# A nanobody against SlyD: side chains and their surroundings

The starting design is a nanobody of 122 residues with no reliably predicted position on its target, the FKBP-type peptidyl-prolyl cis-trans isomerase SlyD from Segatella. None of the binders described here has been made or assayed; their structures and binding effects are all predictions.

Target sequence: MNEKKNKFFAISYTLYDTTNGKQELVEKTTEDKNFNFITGMGIALEAFEKQVLDLNTGDKFEFTLSPTEAYGERDENYVLELEKEIFSRDGKFDDENVKVDAVLPLRSGDGKIFYGRVLNITDEKVKIDMNHPLAGKQLSFKGEVVETHEATVEEMAKWASMMSGEGGCSGCGGNCDGNCGDGGCNCGDGSCDCGK

Starting nanobody: QVQLQESGGGLVQAGGSLRLSCAASGTLSRLNIMGWYRQAPGKERELVAGIANNGIIDYADSVKGRFTISRDNAKNTVYLQMNSLKPEDTAVYYCAVHDYNYLSSSNTLQYWGQGTQVTVSS

Predicted complex (target, then binder):
């Protein structure tokens, strides 16, 4: 059982790549949009969660993560060479979208979506880098905790539902006849609204 | 973060058509995929179609030629035109967004709508 408390965070930050000894901007939150997450739900980088966990609303932070602490080193096994036919329709290669440096969505056999960057295109193959884009990089985070509070059970359930889309059977509103309390909502005909 | 609202589901006769819409509120990154998944009773949720904001499209084999996905990037809205519907297309259809994100433990944050029922009668 994970004993860590789940806390909501709204974070304003600037992220730099400092691998080369200079601060190269990677990403920055905007004035009207924070990065929001609940700890312990696999949303944010675990090392980032650890750095902010004990901070309070209004606290500022600045810390640096080594590649090992962040997204790890690049791994050549995550560089794939795929047949051009995968990116073709009716035998015609999609040269409009599939270009060097393009970031492309790829679907695995189990339906999960991954992003990869095109490194090279030959007559027969497309070389795709599936590494995390920040793999191998030293990362410096500077920012502020805009808001934090202990997440309620209701907040966690809402986030889980939004992030997974399954939400358990809560909201089998065809009501599984008001018997949804039985732990097994049956929304067999789909006229059931499982939003709750 | 991103909230998704589906519309367009309902009851339709076999051979008929429906058009689903899903609007995303909130800000998406410059790299994202909007799409549709479905789940029939007793079955696993499966991809139906996805469309990236750069126009790359992916269809499940079972719907190729019958379903057409499109999106309006200005409105952050994805559409699924479903033609030649069959009883086996009956399912709850979920809108989903896979948003590219550097801070996530993977490079993607995934958001789901609440689903809309599509029922195709014989």
């Amino acid at each position: 059982m994970n004993e860590k408390k789940n806390k909501f965070f709204a974070i304003s930050y600037t992220l730099y790549d400092t691998t080369n000894g200079k601060q190269e901007l990677v990403e920055k939150t905007t004035e009207d949009k924070n990065f929001n997450f609940i700890t312990g739900m696999g949303i944010a980088l675990e090392a980032f969660e650890k750095q902010v966990l004990d901070l309070n609303t209004g606290d500022k932070f600045e810390f640096t993560l080594s590649p090992t602490e962040a997204y790890g080193e690049r791994d050549e096994n995550y560089v794939l060479e795929l047949e051009k036919e995968i990116f073709s329709r009716d035998g015609k290669f999609d040269d409009e979208n599939v270009k060097v440096d393009a970031v492309l969505p790829l679907r695995s056999g189990d339906g999960k979506i991954f992003y990869g960057r095109v490194l090279n295109i030959t007559d027969e193959k497309v070389k795709i880098d599936m590494n995390h884009p920040l793999a191998g990089k030293q990362l410096s985070f500077k920012g502020e905790v805009v808001e934090t509070h202990e997440a309620t059970v209701e907040e966690m359930a809402k986030w889980a539902s939004m992030m997974s889309g399954e939400g358990g059977c809560s909201g089998c509103g065809g009501n599984c006849d008001g018997n949804c309390g039985d732990g097994g909502c049956n929304c067999g005909d789909g006229s059931c609204d499982c939003g709750k | 973060q991103v909230q998704l609202q589906e519309s367009g589901g309902g009851l339709v006769q076999a051979g008929g058509s429906l058009r689903l819409s899903c609007a995303a509120s909130g800000t998406l990154s410059r790299l994202n995929i909007m799409g549709w998944y479905r789940q029939a009773p007793g079955k696993e949720r499966e991809l139906v179609a996805g469309i990236a904001n750069n126009g790359i499209i992916d269809y499940a084999d079972s719907v190729k030629g019958r379903f057409t996905i499109s999106r309006d990037n200005a409105k952050n809205t994805v559409y699924l035109q479903m033609n030649s519907l069959k009883p086996e297309d009956t399912a709850v259809y979920y809108c989903a967004v896979h948003d590219y994100n550097y801070l996530s433990s993977s490079n993607t944050l995934q958001y789901w709508g609440q689903g809309t029922q599509v029922t195709v009668s014989s």

Residues are numbered sequentially along each chain, not by an antibody scheme. Each step changes the running best, initially the starting design, and is compared with it.

## CDR2 and the middle of CDR3

Step 1 makes the change D58W in CDR2, and the variant scores level with the starting design. A small acidic side chain gives way to a large aromatic one, but neither nanobody can be placed with confidence, so there are no contacts to compare. D58 stays.

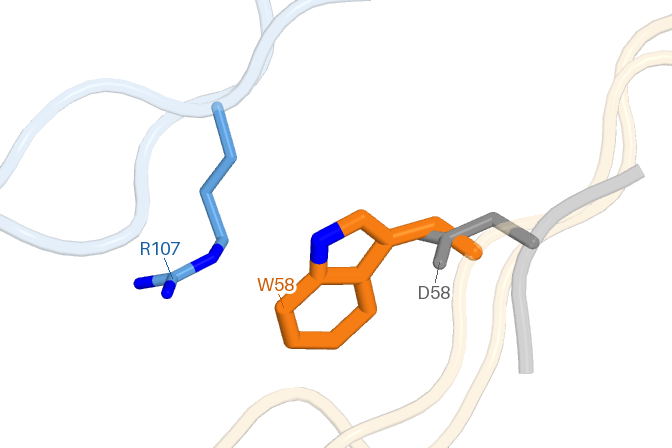
D58W near target R107, with the old side chain in gray, the new one in orange and the target's residues in blue. The close-ups each come from a single predicted structure, whose polar contacts are dashed; only those that persist from model to model count as bonds in the text.

Step 2 tries L103S in CDR3, and predicted binding is weaker. Again neither version has a dependable position on SlyD. Serine is smaller and more polar than leucine, so the loop may have lost useful hydrophobic surface, an inference from chemistry alone. L103 is retained.

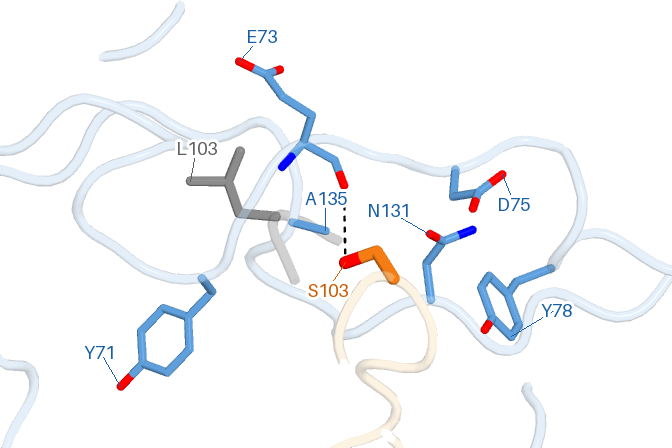
L103S, with the old binder laid onto the new pose, among target Y71, E73, D75, Y78, N131 and A135.

With Y102L in step 3, the modelled interface improves. The nanobody now takes a definite position, with L102 resting against target E27, P133 and L134 and its backbone hydrogen-bonded to target H132. Proline and leucine offer a nonpolar surface, which a flexible aliphatic side chain plausibly fits better than a long, flat phenol. This variant becomes the running best.

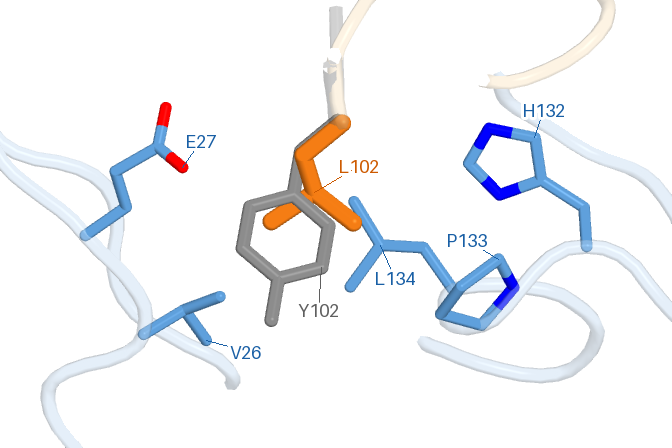
Y102L beside target V26, E27, H132, P133 and L134.

Step 4, N107K in CDR3, is predicted to diminish binding. The binder's N107 lies against target P133, whereas the lysine variant can no longer be placed reliably. Extra length or a positive charge may be hard to accommodate here, though there are no new contacts to confirm either idea. The change is dropped.

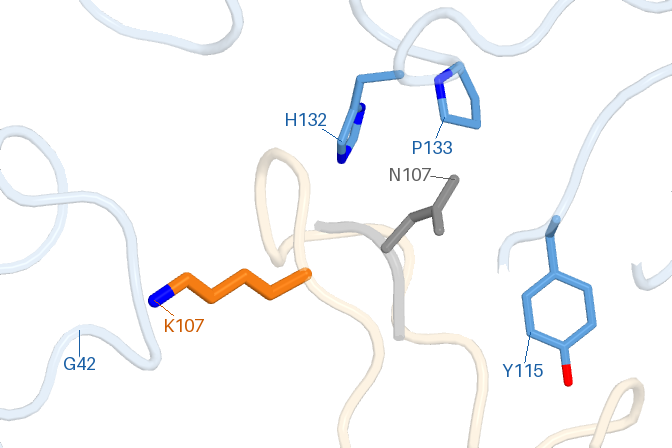
N107K, laid onto the earlier design's pose, with target G42, Y115, H132 and P133.

Step 5 introduces S105P in CDR3, which is superior by the score. The serine only grazes target G42, I43, Y71 and H132, while the proline settles against target A44. Elsewhere, binder N107 gains contact with target H132, and binder Q1 with target N36. Proline supplies a nonpolar ring and restricts the backbone, so it may both fill space and hold the loop in a suitable shape. The running best now carries Y102L and S105P.

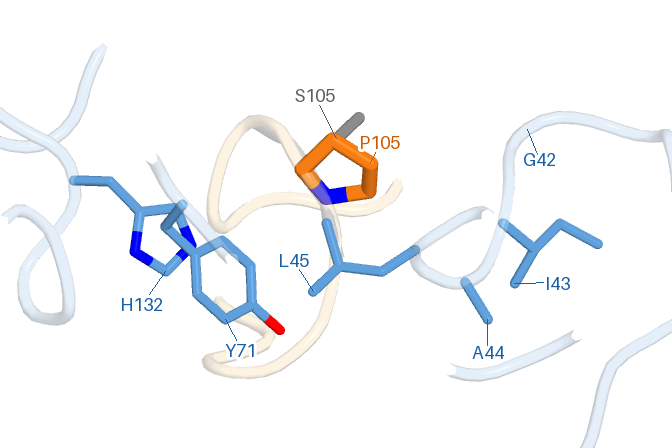
S105P among target G42, I43, A44, L45, Y71 and H132.

## Charged partners on the target

Step 6 applies D58W to this new background, and predicted binding is essentially unchanged. The aspartate forms a salt bridge with target R107; the tryptophan leans against the same arginine instead. Binder I33 gains contact with target Y115 and binder Y100 with target V103, while binder Q1 leaves target N36. Arginine can partner either a carboxylate or an aromatic ring, and the exchange appears to be an even one. D58 remains.

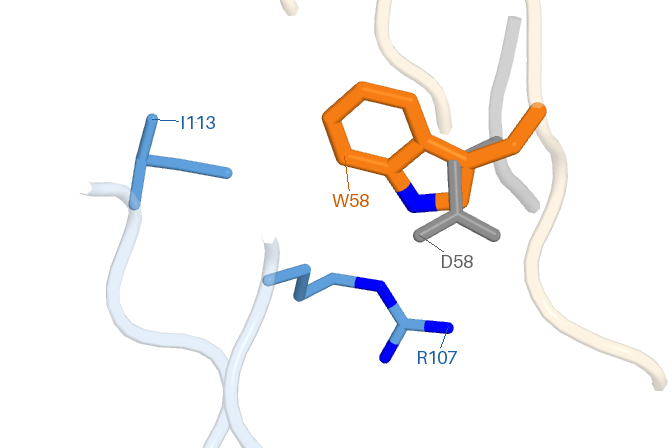
D58W with target R107 and I113.

In step 7, Q110R in CDR3 scores about the same as the running best. The glutamine lies at the fringe of target M162 and M163, whereas the arginine reaches target E166 and forms a salt bridge. Binder Q1 again loses target N36. Charged groups must give up some hydration to pair, which may be why the new bridge brings no net gain. The change is not kept.

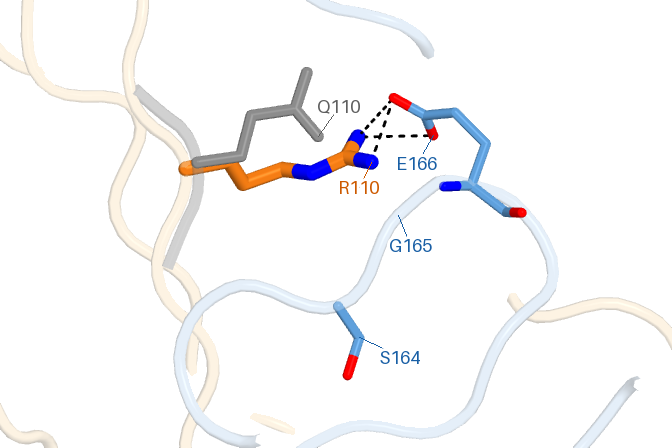
Q110R near target S164, G165 and E166.

## The surface around target P133 and the edge of CDR2

Step 8 combines the reversion L102Y with Q110R, and the modelled interface deteriorates sharply. Tyrosine meets the same target E27, P133 and L134 as leucine, but its backbone hydrogen bond goes to target Y71 instead of H132. Binder R110 merely brushes target M162 and M163, as the glutamine does. Binder I33 gains contact with target Y115, and binder L103 a backbone-to-backbone hydrogen bond with target L45.

Since Q110R alone is neutral, the tyrosine is the likelier cause, perhaps because its bulk shifts the loop. Neither change is carried forward.

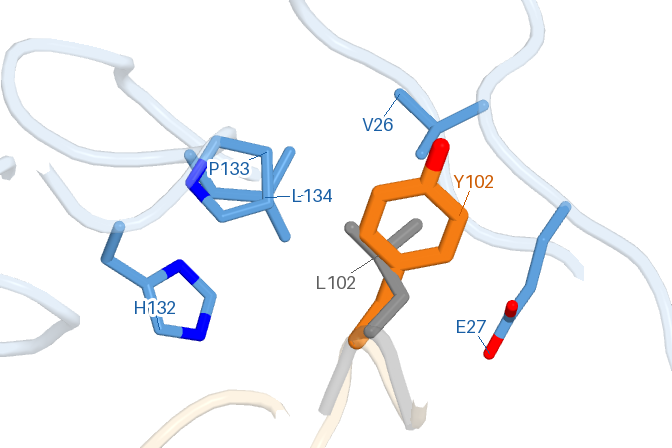
L102Y against target V26, E27, H132, P133 and L134.

Step 9 pairs N54Y in CDR2 with L102I, and the result is inferior by the score. Where N54 scarcely reaches target N97, Y54 lies against target V103, L104 and P105 and hydrogen-bonds to the backbone of V103 and L104. Binder I102 keeps leucine's packing partners, but its backbone bond also moves from target H132 to Y71. Isoleucine branches closer to the main chain and might seat the loop differently, yet either change could be responsible. Both are discarded.

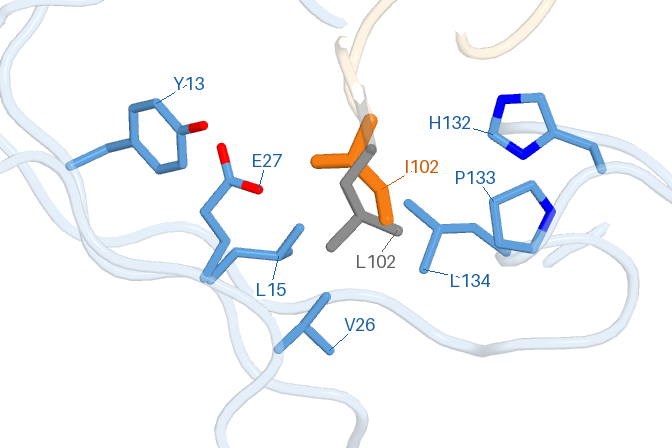
L102I with target Y13, L15, V26, E27, H132, P133 and L134.

After L102D in step 10, predicted binding is much weaker. Leucine's fit against target E27, P133 and L134 gives way to a complex with no trustworthy arrangement. Aspartate would bring a negative charge to a largely nonpolar patch and close to the acidic E27, both plausible penalties. L102 stays.

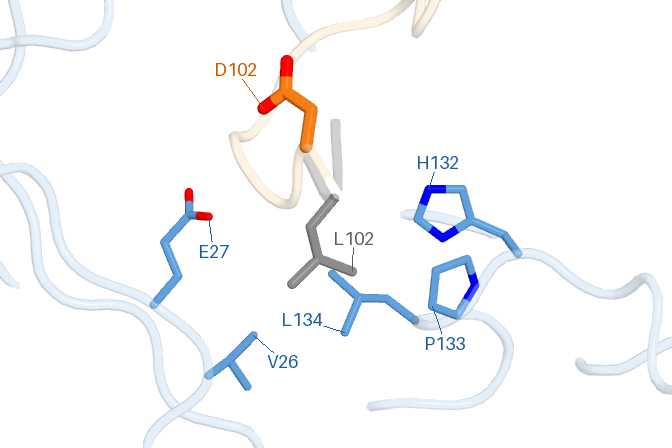
L102D near target V26, E27, H132, P133 and L134.

Step 11, L102W, scores far below the running best. This variant also lacks a settled position, so nothing dependable replaces the leucine's contacts. Tryptophan has ample hydrophobic surface, and its result, taken with tyrosine's, suggests that the patch selects for size and shape as well as nonpolar character. Leucine is again retained.

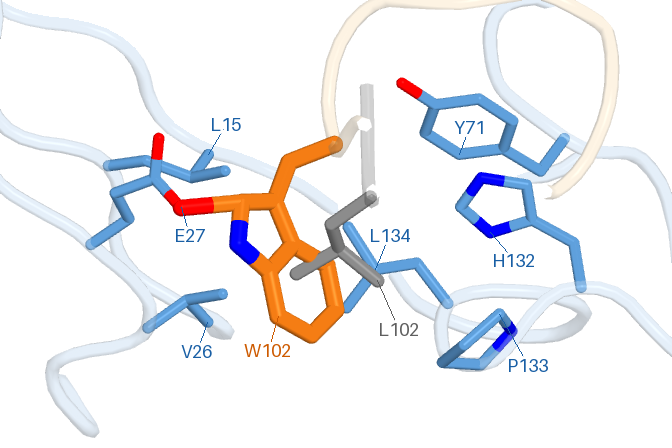
L102W among target L15, V26, E27, Y71, H132, P133 and L134.

Step 12 makes the change N54R, and the modelled interface is neither better nor worse. The asparagine's glancing contact with target N97 becomes a hydrogen bond from the arginine's backbone, while binder Q1 parts from target N36. The charged side chain finds no partner of its own, which may explain the indifference. The running best keeps N54.

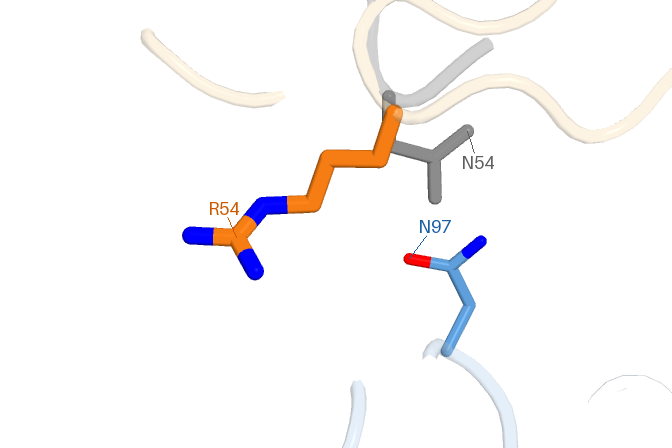
N54R beside target N97.

Step 13 joins N107Y to Q110R, a pair predicted to diminish binding greatly. Binder Y107 keeps the asparagine's contacts with target H132 and P133 and adds target Y115. Binder R110 hydrogen-bonds to the backbone of target S164, and binder Q1 loses target N36. These contacts do not account for so large a fall. Because Q110R alone makes little difference, suspicion rests on the bulkier residue at 107. The pair is set aside.

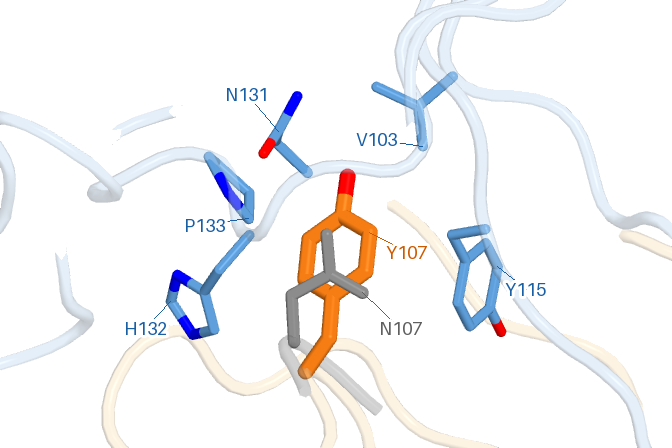
N107Y with target V103, Y115, N131, H132 and P133.

## The target strands from V103 to Y115

Step 14 brings two changes to CDR1, T27N and I33V, and the modelled interface improves markedly. Binder N27 rests against target K33, just as the threonine does. Binder I33 touches target P105 and I113, whereas the shorter valine keeps P105, gives up I113 and makes a backbone hydrogen bond to target Y115. In addition, binder framework residue Y37 hydrogen-bonds to the backbone of target G111, and binder Y100 meets target V103.

A smaller side chain at 33 may let the nanobody sit more snugly on these strands, but neither change is tried alone, so the credit belongs to the pair. Both enter the running best.

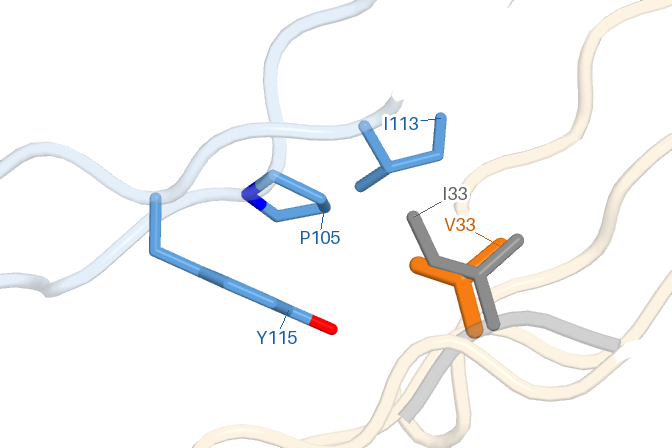
I33V against target P105, I113 and Y115.

Step 15 returns to D58W, and the variant is on a par with the new running best by the score. The aspartate's packing and salt bridge with target R107 are exchanged for a broad contact with target P105, L106, R107 and I113. Binder V33, L47 and I56 also pick up target I113, G111 and P105, respectively. The wider footprint perhaps only repays the lost charge pair, and D58 is kept.

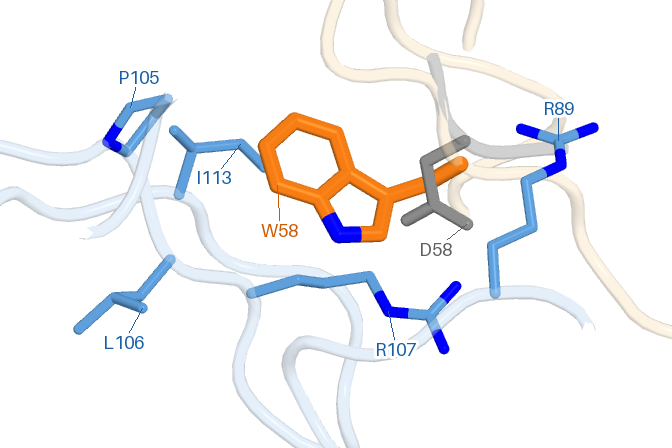
D58W among target R89, P105, L106, R107 and I113.

Step 16 tries N107Y alone, and predicted binding is far weaker. Like the asparagine, the tyrosine lies against target H132 and P133; it also presses on target Y115 and hydrogen-bonds to the backbone of target Y115 and M130. Binder V33 gains packing with target Y115, and the backbones of binder L102 and L103 gain bonds to target Y71 and L45, respectively. Binder L109, however, loses target M163.

Here the loss belongs to N107Y itself. A reasonable reading is that making room for the ring displaces CDR3, at a cost the added contacts do not recover. N107 stays.

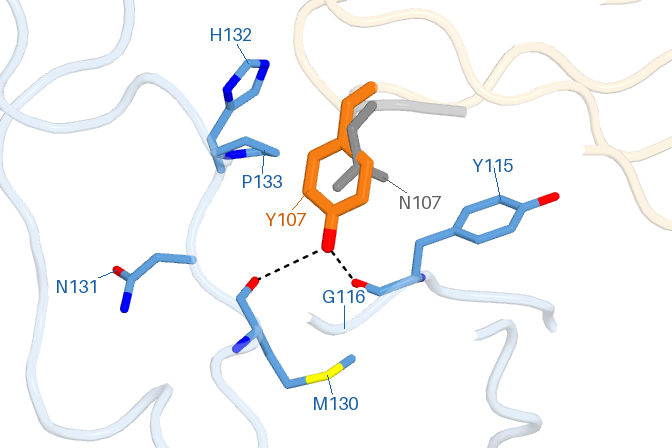
N107Y beside target Y115, G116, M130, N131, H132 and P133.

In step 17, I57E in CDR2 leaves predicted binding about where it is. Both isoleucine and glutamate only skim target R89, and no salt bridge forms despite the opposite charges. The position seems too peripheral for this swap to matter, and the change is not adopted.

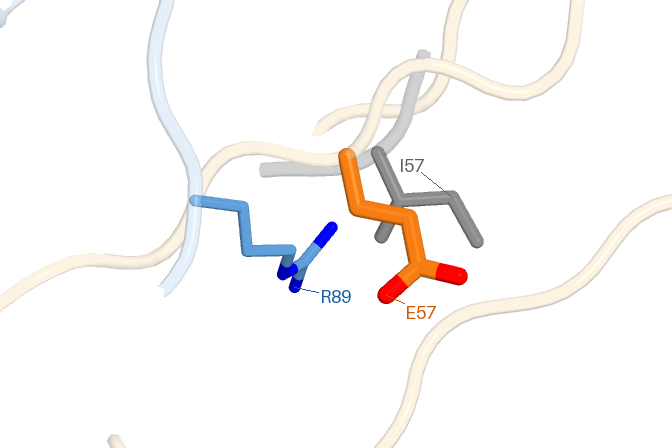
I57E near target R89.

Step 18 combines D58S with Y100L in CDR3 and scores below the running best. Serine loses the salt bridge and hardly reaches target R107. Leucine keeps the tyrosine's contact with target Y115 but not with target V103. Elsewhere, binder V33 meets target Y115, binder I56 meets target P105, and the backbone of binder L102 bonds to target Y71. Each change removes an interaction, so either or both may explain the decline, and neither is kept.

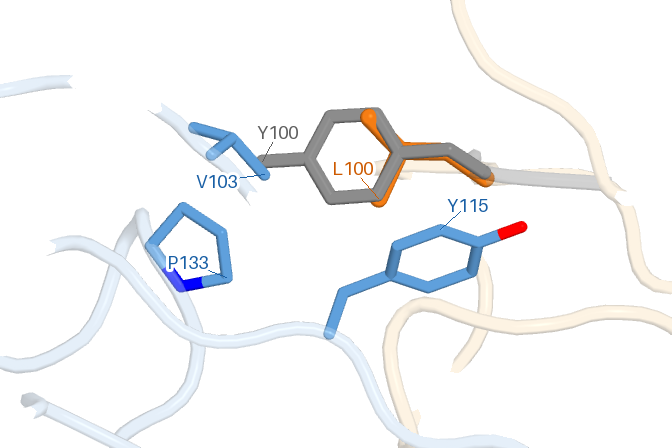
Y100L with target V103, Y115 and P133.

## The interface as a whole

The best design overall is the one from step 14, carrying T27N, I33V, Y102L and S105P. It scores far above the starting design, and its interface is predicted with confidence.

Final nanobody: QVQLQESGGGLVQAGGSLRLSCAASGNLSRLNVMGWYRQAPGKERELVAGIANNGIIDYADSVKGRFTISRDNAKNTVYLQMNSLKPEDTAVYYCAVHDYNLLSPSNTLQYWGQGTQVTVSS

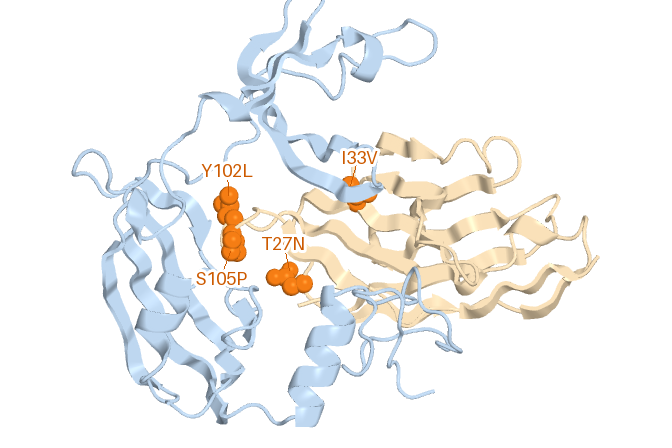
The final complex, with the target in pale blue, the binder in pale orange and the side chains that differ from the start as orange spheres.

The predictions favor a CDR3 that presents well-fitted nonpolar side chains. At binder position 102 they prefer leucine, against target E27, P133 and L134. They also prefer leucine to serine at 103, where it sits among the target's aromatic Y13, F35 and F141, and proline to serine at 105, against target A44. The compact asparagine suits 107, beside target H132 and P133. Further along, binder L109, Y111 and W112 cover the target stretch from M162 to G165, although no step probes them.

On the target's strands, the favored arrangement has valine at binder position 33, against target P105, supported only in combination with asparagine at 27. It also keeps binder Y100 across target V103 and Y115, and gives target R107 a substantial partner at binder position 58, where aspartate and tryptophan serve about equally.

The predictions argue against aromatic or acidic residues at binder position 102, lysine or tyrosine at 107, and the pairs N54Y with L102I and D58S with Y100L. Charges added at 54, 57 or 110 bring no predicted benefit. Above all, the modelled complex favors side chains that preserve the seating of CDR3 over larger ones that simply touch more of SlyD.